# Mutating a minibinder against a flagellar basal-body/hook protein

The target is a flagellar basal-body/hook protein C-terminal domain-containing protein from Alteromonadaceae.

Target sequence: MPNGIENSNLSSALYAGVQGYNQGAEQVTRASIDLASSNNPNRQSPVNINQSAVEIISGTNQAEASARVIKAADETLGTIIDTFA

Starting binder: SILQELKERMLSRVIDLKKRVENSTRPNKEELLSTIDKIIEALEKFAKGDDSKSVLQDIANYAVEIKDIRLADAQ

Structure prediction before any mutation:
């Protein structure tokens, strides 16, 4: 029964890590654009600036956490491959 | 980016493996090289920005197949 789960751990980790990385990076991009361009000088409230800063920080943290998952997947791949010596 | 660096590292690992297998003598060498070529193709797509579920599944599935061929050879 568990065979497919064990054989797909690399696939699951890689997919989840890439999805999380892309989501975090997209959040940073959207928040940066909102901060820089969608807030044309219309006397935007300071709350919008603070919210964009929070979203940049949280998106960055998600992307970094996801990159560590991808790195673990890469190391798993290396273990499989490096045993061919 | 960190992601792009990881993609390129994965590809480099498999290209290195291909060279080592080409220089080896093993009973299942041809099957192993065929599978290595497939994972290289999937990793090249990934490095070019194709991070679809099917590409990532191909990478993982071919890596496991390489492991399975190695384990069968060791049996």
């Amino acid at each position: 029964m568990p065979n497919g789960i064990e054989n797909s751990n690399l696939s699951s980790a890689l997919y989840a890590g890439v999805q999380g990385y892309n989501q975090g990076a997209e959040q940073v991009t959207r928040a940066s654009i909102d901060l820089a361009s969608s807030n044309n000088p219309n006397r935007q409230s300071p709350v919008n600036i603070n919210q964009s800063a929070v979203e940049i920080i949280s998106g960055t943290n998600q992307a970094e956490a996801s990159a560590r998952v991808i790195k673990a997947a890469d190391e798993t791949l290396g273990t499989i491959i490096d045993t061919f010596a | 980016s960190i992601l792009q660096e990881l993609k390129e590292r994965m590809l480099s690992r498999v290209i290195d493996l291909k060279k080592r297998v080409e220089n080896s003598t093993r009973p299942n060498k041809e099957e192993l090289l065929s599978t290595i070529d497939k994972i290289i193709e999937a990793l090249e797509k990934f490095a070019k920005g194709d991070d679809s579920k099917s590409v990532l599944q191909d990478i993982a599935n071919y890596a496991v197949e390489i492991k399975d061929i190695r384990l069968a050879d060791a049996q």

Every structure and binding effect described here is computed, not measured.

## L56F+V64S

The L56F+V64S mutant seems, by prediction, to bind more strongly than the starting design. On binder helix 3, L56 lies against target L14, Y15 and V18, and the larger phenylalanine also reaches S11. Binder S64 stays against target N7 and adds a hydrogen bond that valine's side chain cannot make. Either mutation could explain the gain, and both carry forward.

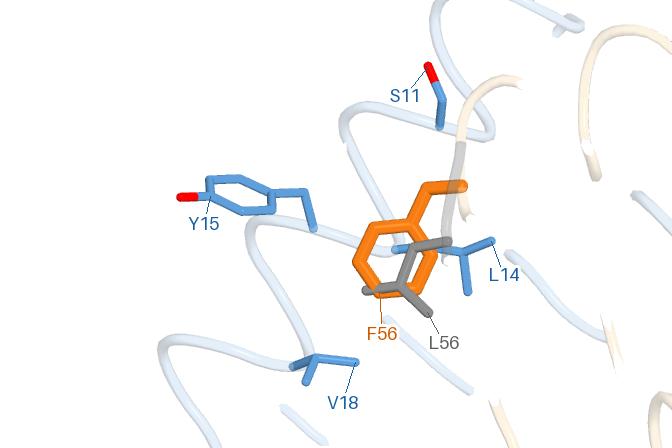
L56F beside target S11, L14, Y15 and V18, with the old side chain gray, the new one orange and the target residues blue. In every panel, a dashed line is a polar contact in that particular model; only those that persist from model to model count as bonds in the text.

## M10R

For M10R, the predicted call is no real change in binding. M10, on binder helix 1, touches target L14, D74 and L77. Arginine gives up L14 but forms salt bridges with target D74 and D82 and a hydrogen bond to the D74 backbone. Meanwhile, binder R13 loses its own bridge to D74, so the new charge may largely be replacing an existing one. M10 stays.

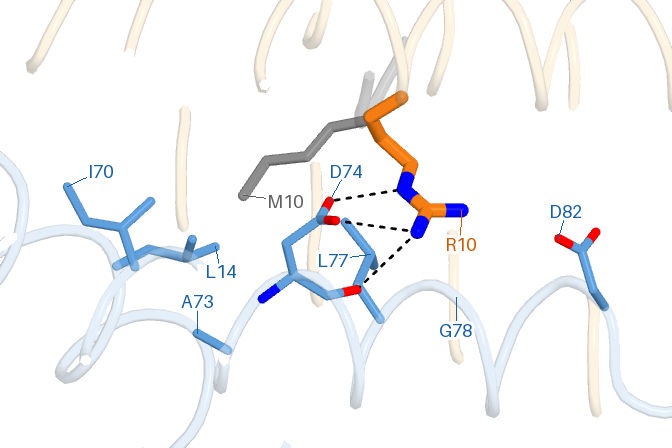
M10R among target residues including L14, D74, L77 and D82.

## R20Y

If R20Y is applied, binding is expected to stay about level. This helix 1 position trades a salt bridge with target D82 for aromatic packing against target F84, while binder V14 loses touch with target I81. The gain and losses plausibly cancel, and R20 stays.

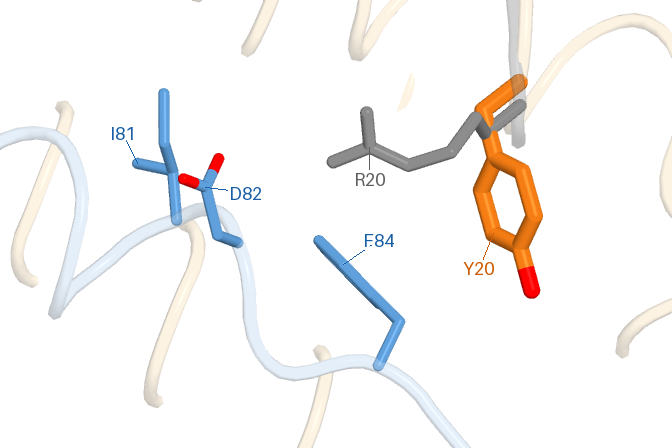
R20Y with target I81, D82 and F84.

## A60G+R70I

With A60G+R70I present, the binder's modelled hold tightens. Both sites are on helix 3. A60 rests against target N7, L10 and S11, whereas glycine only grazes L10 and S11. R70 contacts target F84, and isoleucine covers T83 as well.

Binder V21 and R26 also settle against F84, and binder R20 hydrogen bonds to its backbone. A snugger, more hydrophobic setting for that ring is a reasonable explanation, though neither mutation is tested alone. Both join the best design so far.

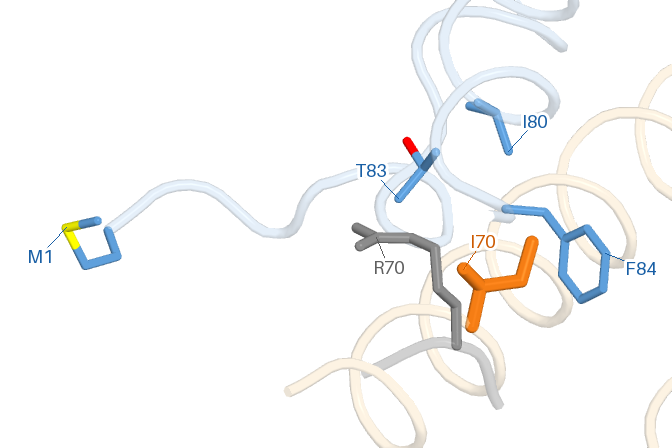
R70I near target I80, T83 and F84.

## I2Y+R13F

It seems from the prediction that I2Y+R13F binds far less strongly than the best design so far. On helix 1, I2 touches target Y21, while R13 forms a salt bridge with target D74 and lies over G78. The mutant cannot be placed reliably on the target, so its contacts are unknown. Phenylalanine cannot preserve the charge pair, but the bulky tyrosine could also contribute. Neither is kept.

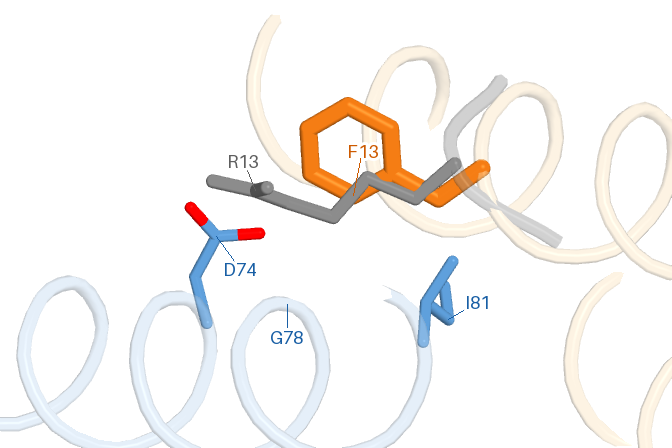
R13F with target D74, G78 and I81.

## F46I+L71A

The predicted call on F46I+L71A is sharply reduced binding. F46, on binder helix 2, meets target V18, and L71, on helix 3, meets target T83. Neither smaller replacement keeps a consistent contact. Binder I2, L3 and L6 pick up new packing, but other contacts go, including binder D51 against V18. Lost hydrophobic reach at one or both sites is the likely cost, and the pair is dropped.

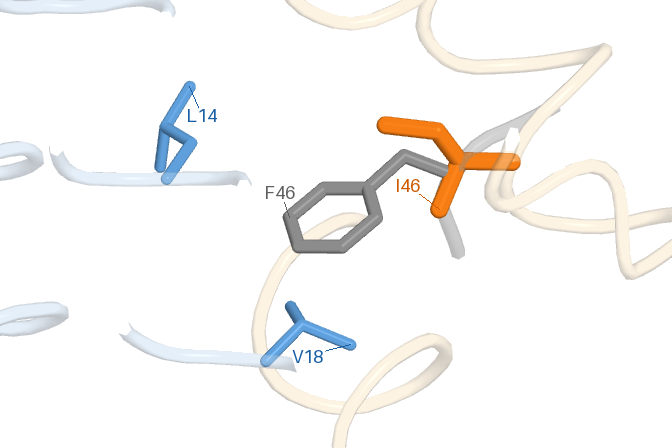
F46I with target L14 and V18.

## R13E+A63K

If the binder takes R13E+A63K, predicted binding falls steeply. Glutamate puts a negative charge where R13 pairs with the acidic target D74. On helix 3, lysine puts a long, charged side chain where A63 just brushes the hydrophobic target residues L10, L77 and I80. Repulsion and crowding are both plausible, but there is no dependable model of this complex to check them against. Both mutations are discarded.

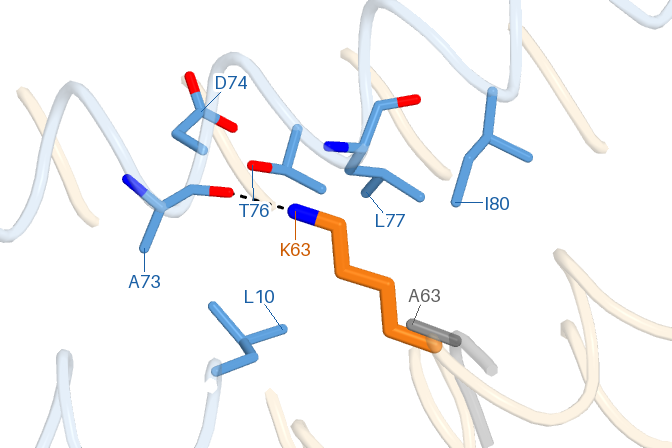
A63K among target residues including L10, L77 and I80.

## G60T

With G60T in place, the binder's hold is expected to loosen greatly. Threonine presses against target L10 and S11, which glycine only skims. Although some contacts appear elsewhere, binder M10 and I59 both lose target L14. A branched side chain may prop helix 3 away from its preferred seat, so more local contact need not mean a better fit. G60 stays.

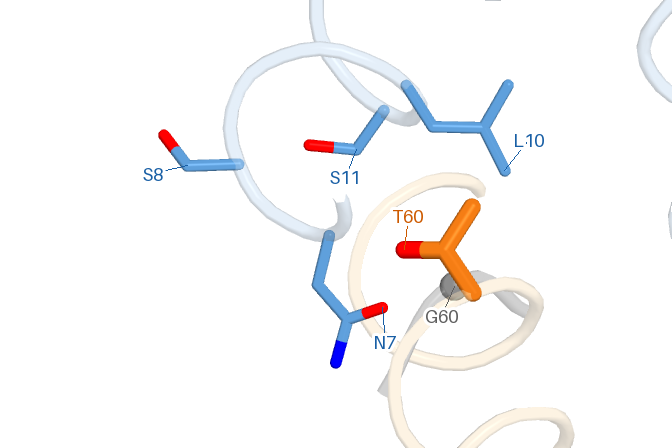
G60T with target N7, S8, L10 and S11.

## R13Y+I66L

The R13Y+I66L mutant appears to bind far more weakly in the calculation. Tyrosine removes the positive charge that R13 offers target D74, and leucine reshapes a helix 3 side chain that hardly reaches target I80. The bound arrangement is too uncertain to read new contacts from. Losing the charge at position 13 again looks suspect, although another mutation accompanies it each time. The pair is not kept.

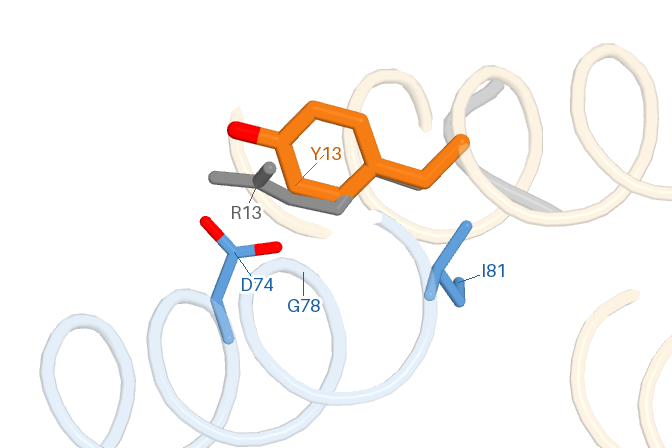
R13Y with target D74, G78 and I81.

## I59V

For I59V, the prediction is reduced binding. This helix 3 residue still touches target L14 after losing a carbon, but binder K53 loses target Y15, and binder R20 loses its hydrogen bond to the target F84 backbone. The local contact does not explain the drop, though isoleucine's extra bulk may help seat the binder as a whole. I59 stays.

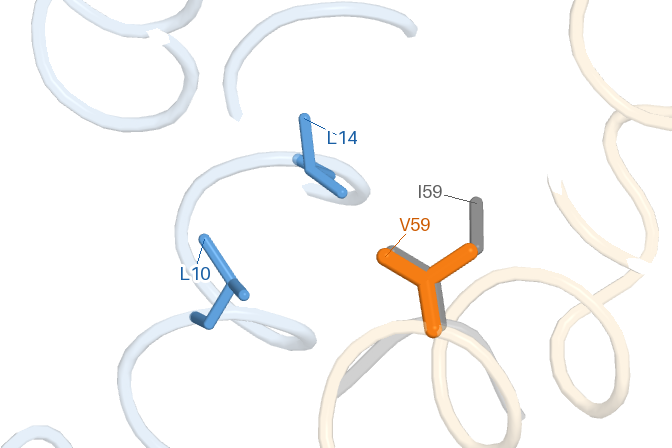
I59V with target L10 and L14.

## I59W+N61K

If I59W+N61K is introduced, computed binding drops a long way. On helix 3, I59 sits against target L14, while N61 has no regular partner on the target. No trustworthy placement emerges for the mutant. Tryptophan may be too large for the space beside L14, but an effect of the lysine cannot be excluded. Neither carries forward.

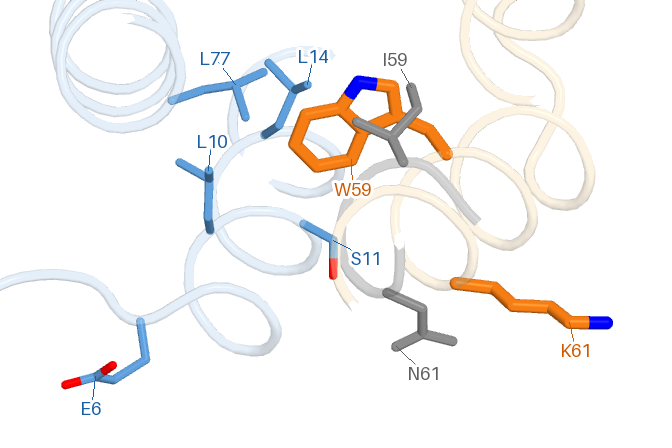
I59W+N61K with target E6, L10, S11, L14 and L77.

## R13K

With R13K present, the predicted hold is about unchanged. Lysine keeps the salt bridge with target D74 and trades arginine's contact with target G78 for a hydrogen bond to the D74 backbone. Set beside the mutants carrying phenylalanine, glutamate or tyrosine here, this suggests that positive charge matters more than exact shape. The best design so far retains R13.

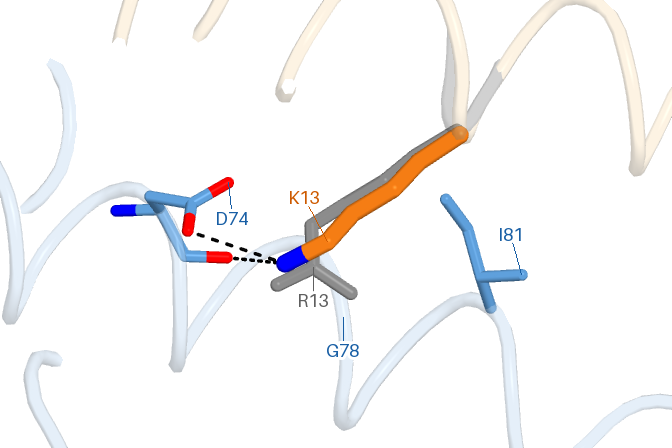
R13K with target D74, G78 and I81.

## F56A

It seems that F56A binds more strongly, as modelled, than the best design so far. Binder F56 spreads over target L14, Y15 and V18. Alanine keeps only Y15 of these, but gains a backbone hydrogen bond to target S11. Removing the ring may let helix 3 approach more closely, which also cautions against crediting phenylalanine for the L56F+V64S gain. A56 carries forward.

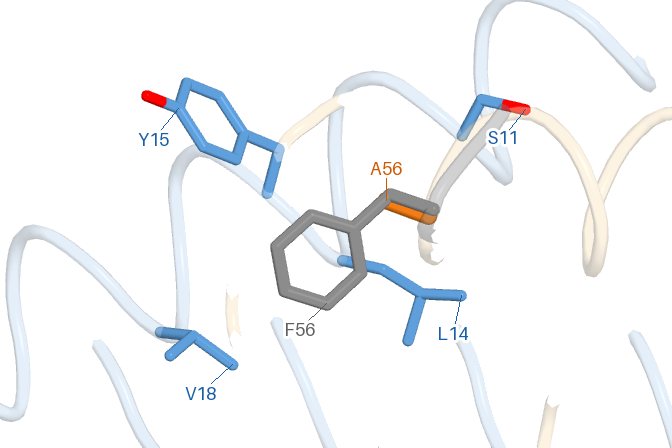
F56A with target S11, L14, Y15 and V18.

## D51E+A56F

The predicted call for D51E+A56F is little effect on binding. In a binder loop, E51 touches target V18 and hydrogen bonds to N22, just as D51 does. F56 regains broad packing but gives up the backbone hydrogen bond to target S11, and binder F46 loses target L14. Glutamate might offset a cost of restoring the ring, though the contacts do not show how. D51 and A56 stay.

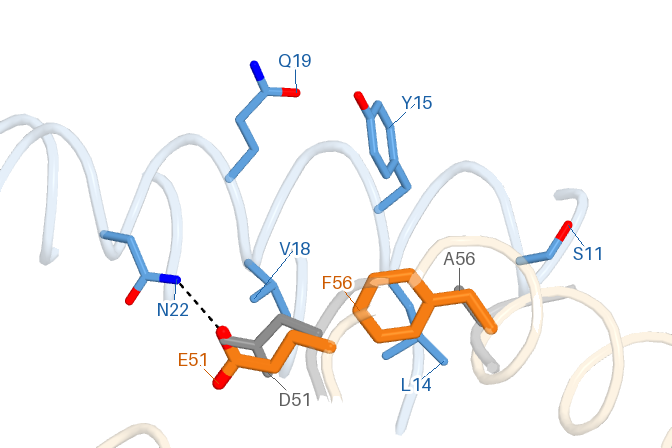
D51E+A56F among target residues including S11, L14, Y15, V18 and N22.

## R20K+A56F

If R20K+A56F is applied, binding is expected to go down. Binder K20 still touches target F84 but lacks arginine's hydrogen bond to its backbone. F56 again covers target L14, Y15 and V18, while the bond to target S11 and binder F46's contact with L14 disappear. This fits a preference for alanine at 56, but the lysine may share the cost. Neither is kept.

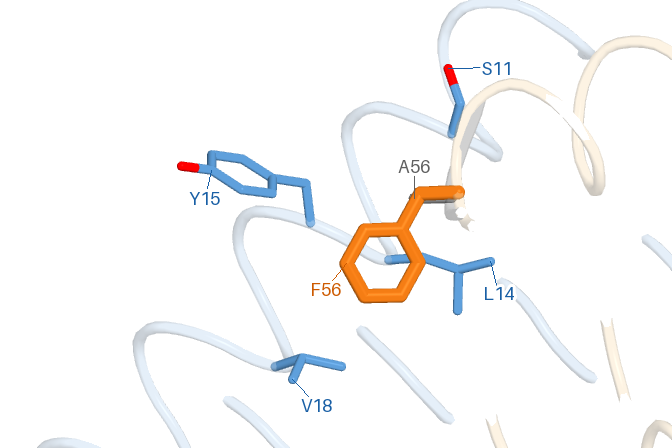
A56F with target S11, L14, Y15 and V18.

## L17F+R20K

With L17F+R20K on helix 1, the computed hold stays about the same. F17 meets target I81 and F84, as leucine does, while K20 loses the backbone hydrogen bond and only brushes F84. Either that bond is dispensable or the larger hydrophobic side chain makes up for it. The pair is not adopted.

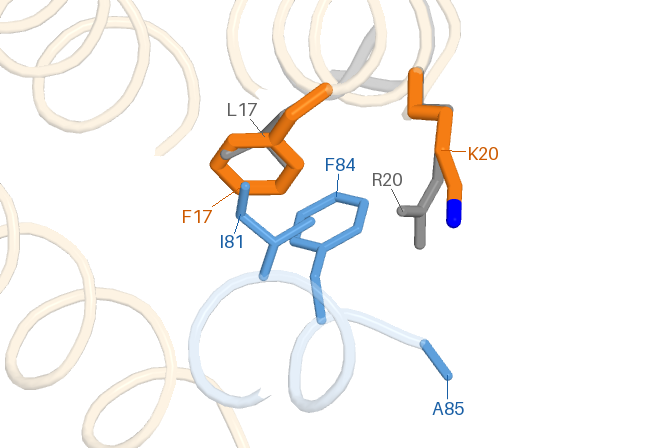
L17F+R20K with target I81, F84 and A85.

## The final design and what the target wants

The best design overall comes from the F56A step and carries L56A+A60G+V64S+R70I relative to the start. It is predicted to bind far better than the starting design, and its interface is modelled with confidence.

Final binder: SILQELKERMLSRVIDLKKRVENSTRPNKEELLSTIDKIIEALEKFAKGDDSKSVAQDIGNYASEIKDIILADAQ

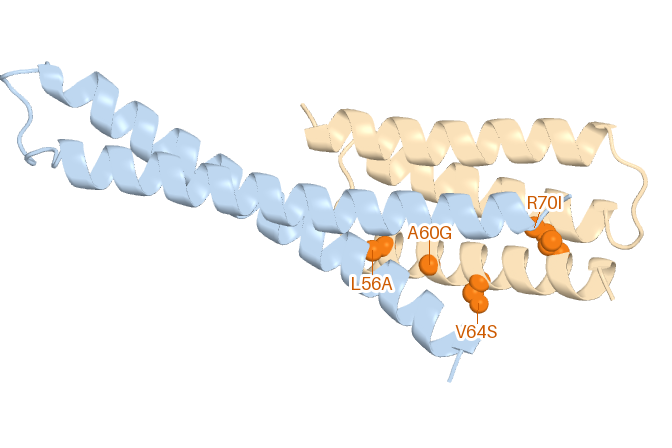
The whole final complex, with the target pale blue, the binder pale orange and the side chains that differ from the start as orange spheres.

The predictions favor small residues where binder helix 3 passes target N7, L10, S11 and Y15: alanine at 56, glycine at 60 and serine at 64. Single mutations support alanine over phenylalanine at 56 and glycine over threonine at 60, while the serine is only tested in a pair.

Around target L14 and V18, they favor keeping the binder's hydrophobic M10, F46 and I59. Toward target I81, T83 and F84, the preferred design offers a largely nonpolar surface made of binder L17, V21, L32, I70 and L71. Binder R20 adds a hydrogen bond there, but that position appears more tolerant. Opposite target D74, the predictions favor a positive charge at binder position 13, with arginine and lysine about equal.

The clearest things to avoid are threonine at binder position 60, valine at 59 and phenylalanine at 56. With less certainty, since the evidence comes from paired mutations, the predictions also argue against removing the positive charge at 13, shrinking 46 and 71 together, and putting tryptophan at 59 or lysine at 63.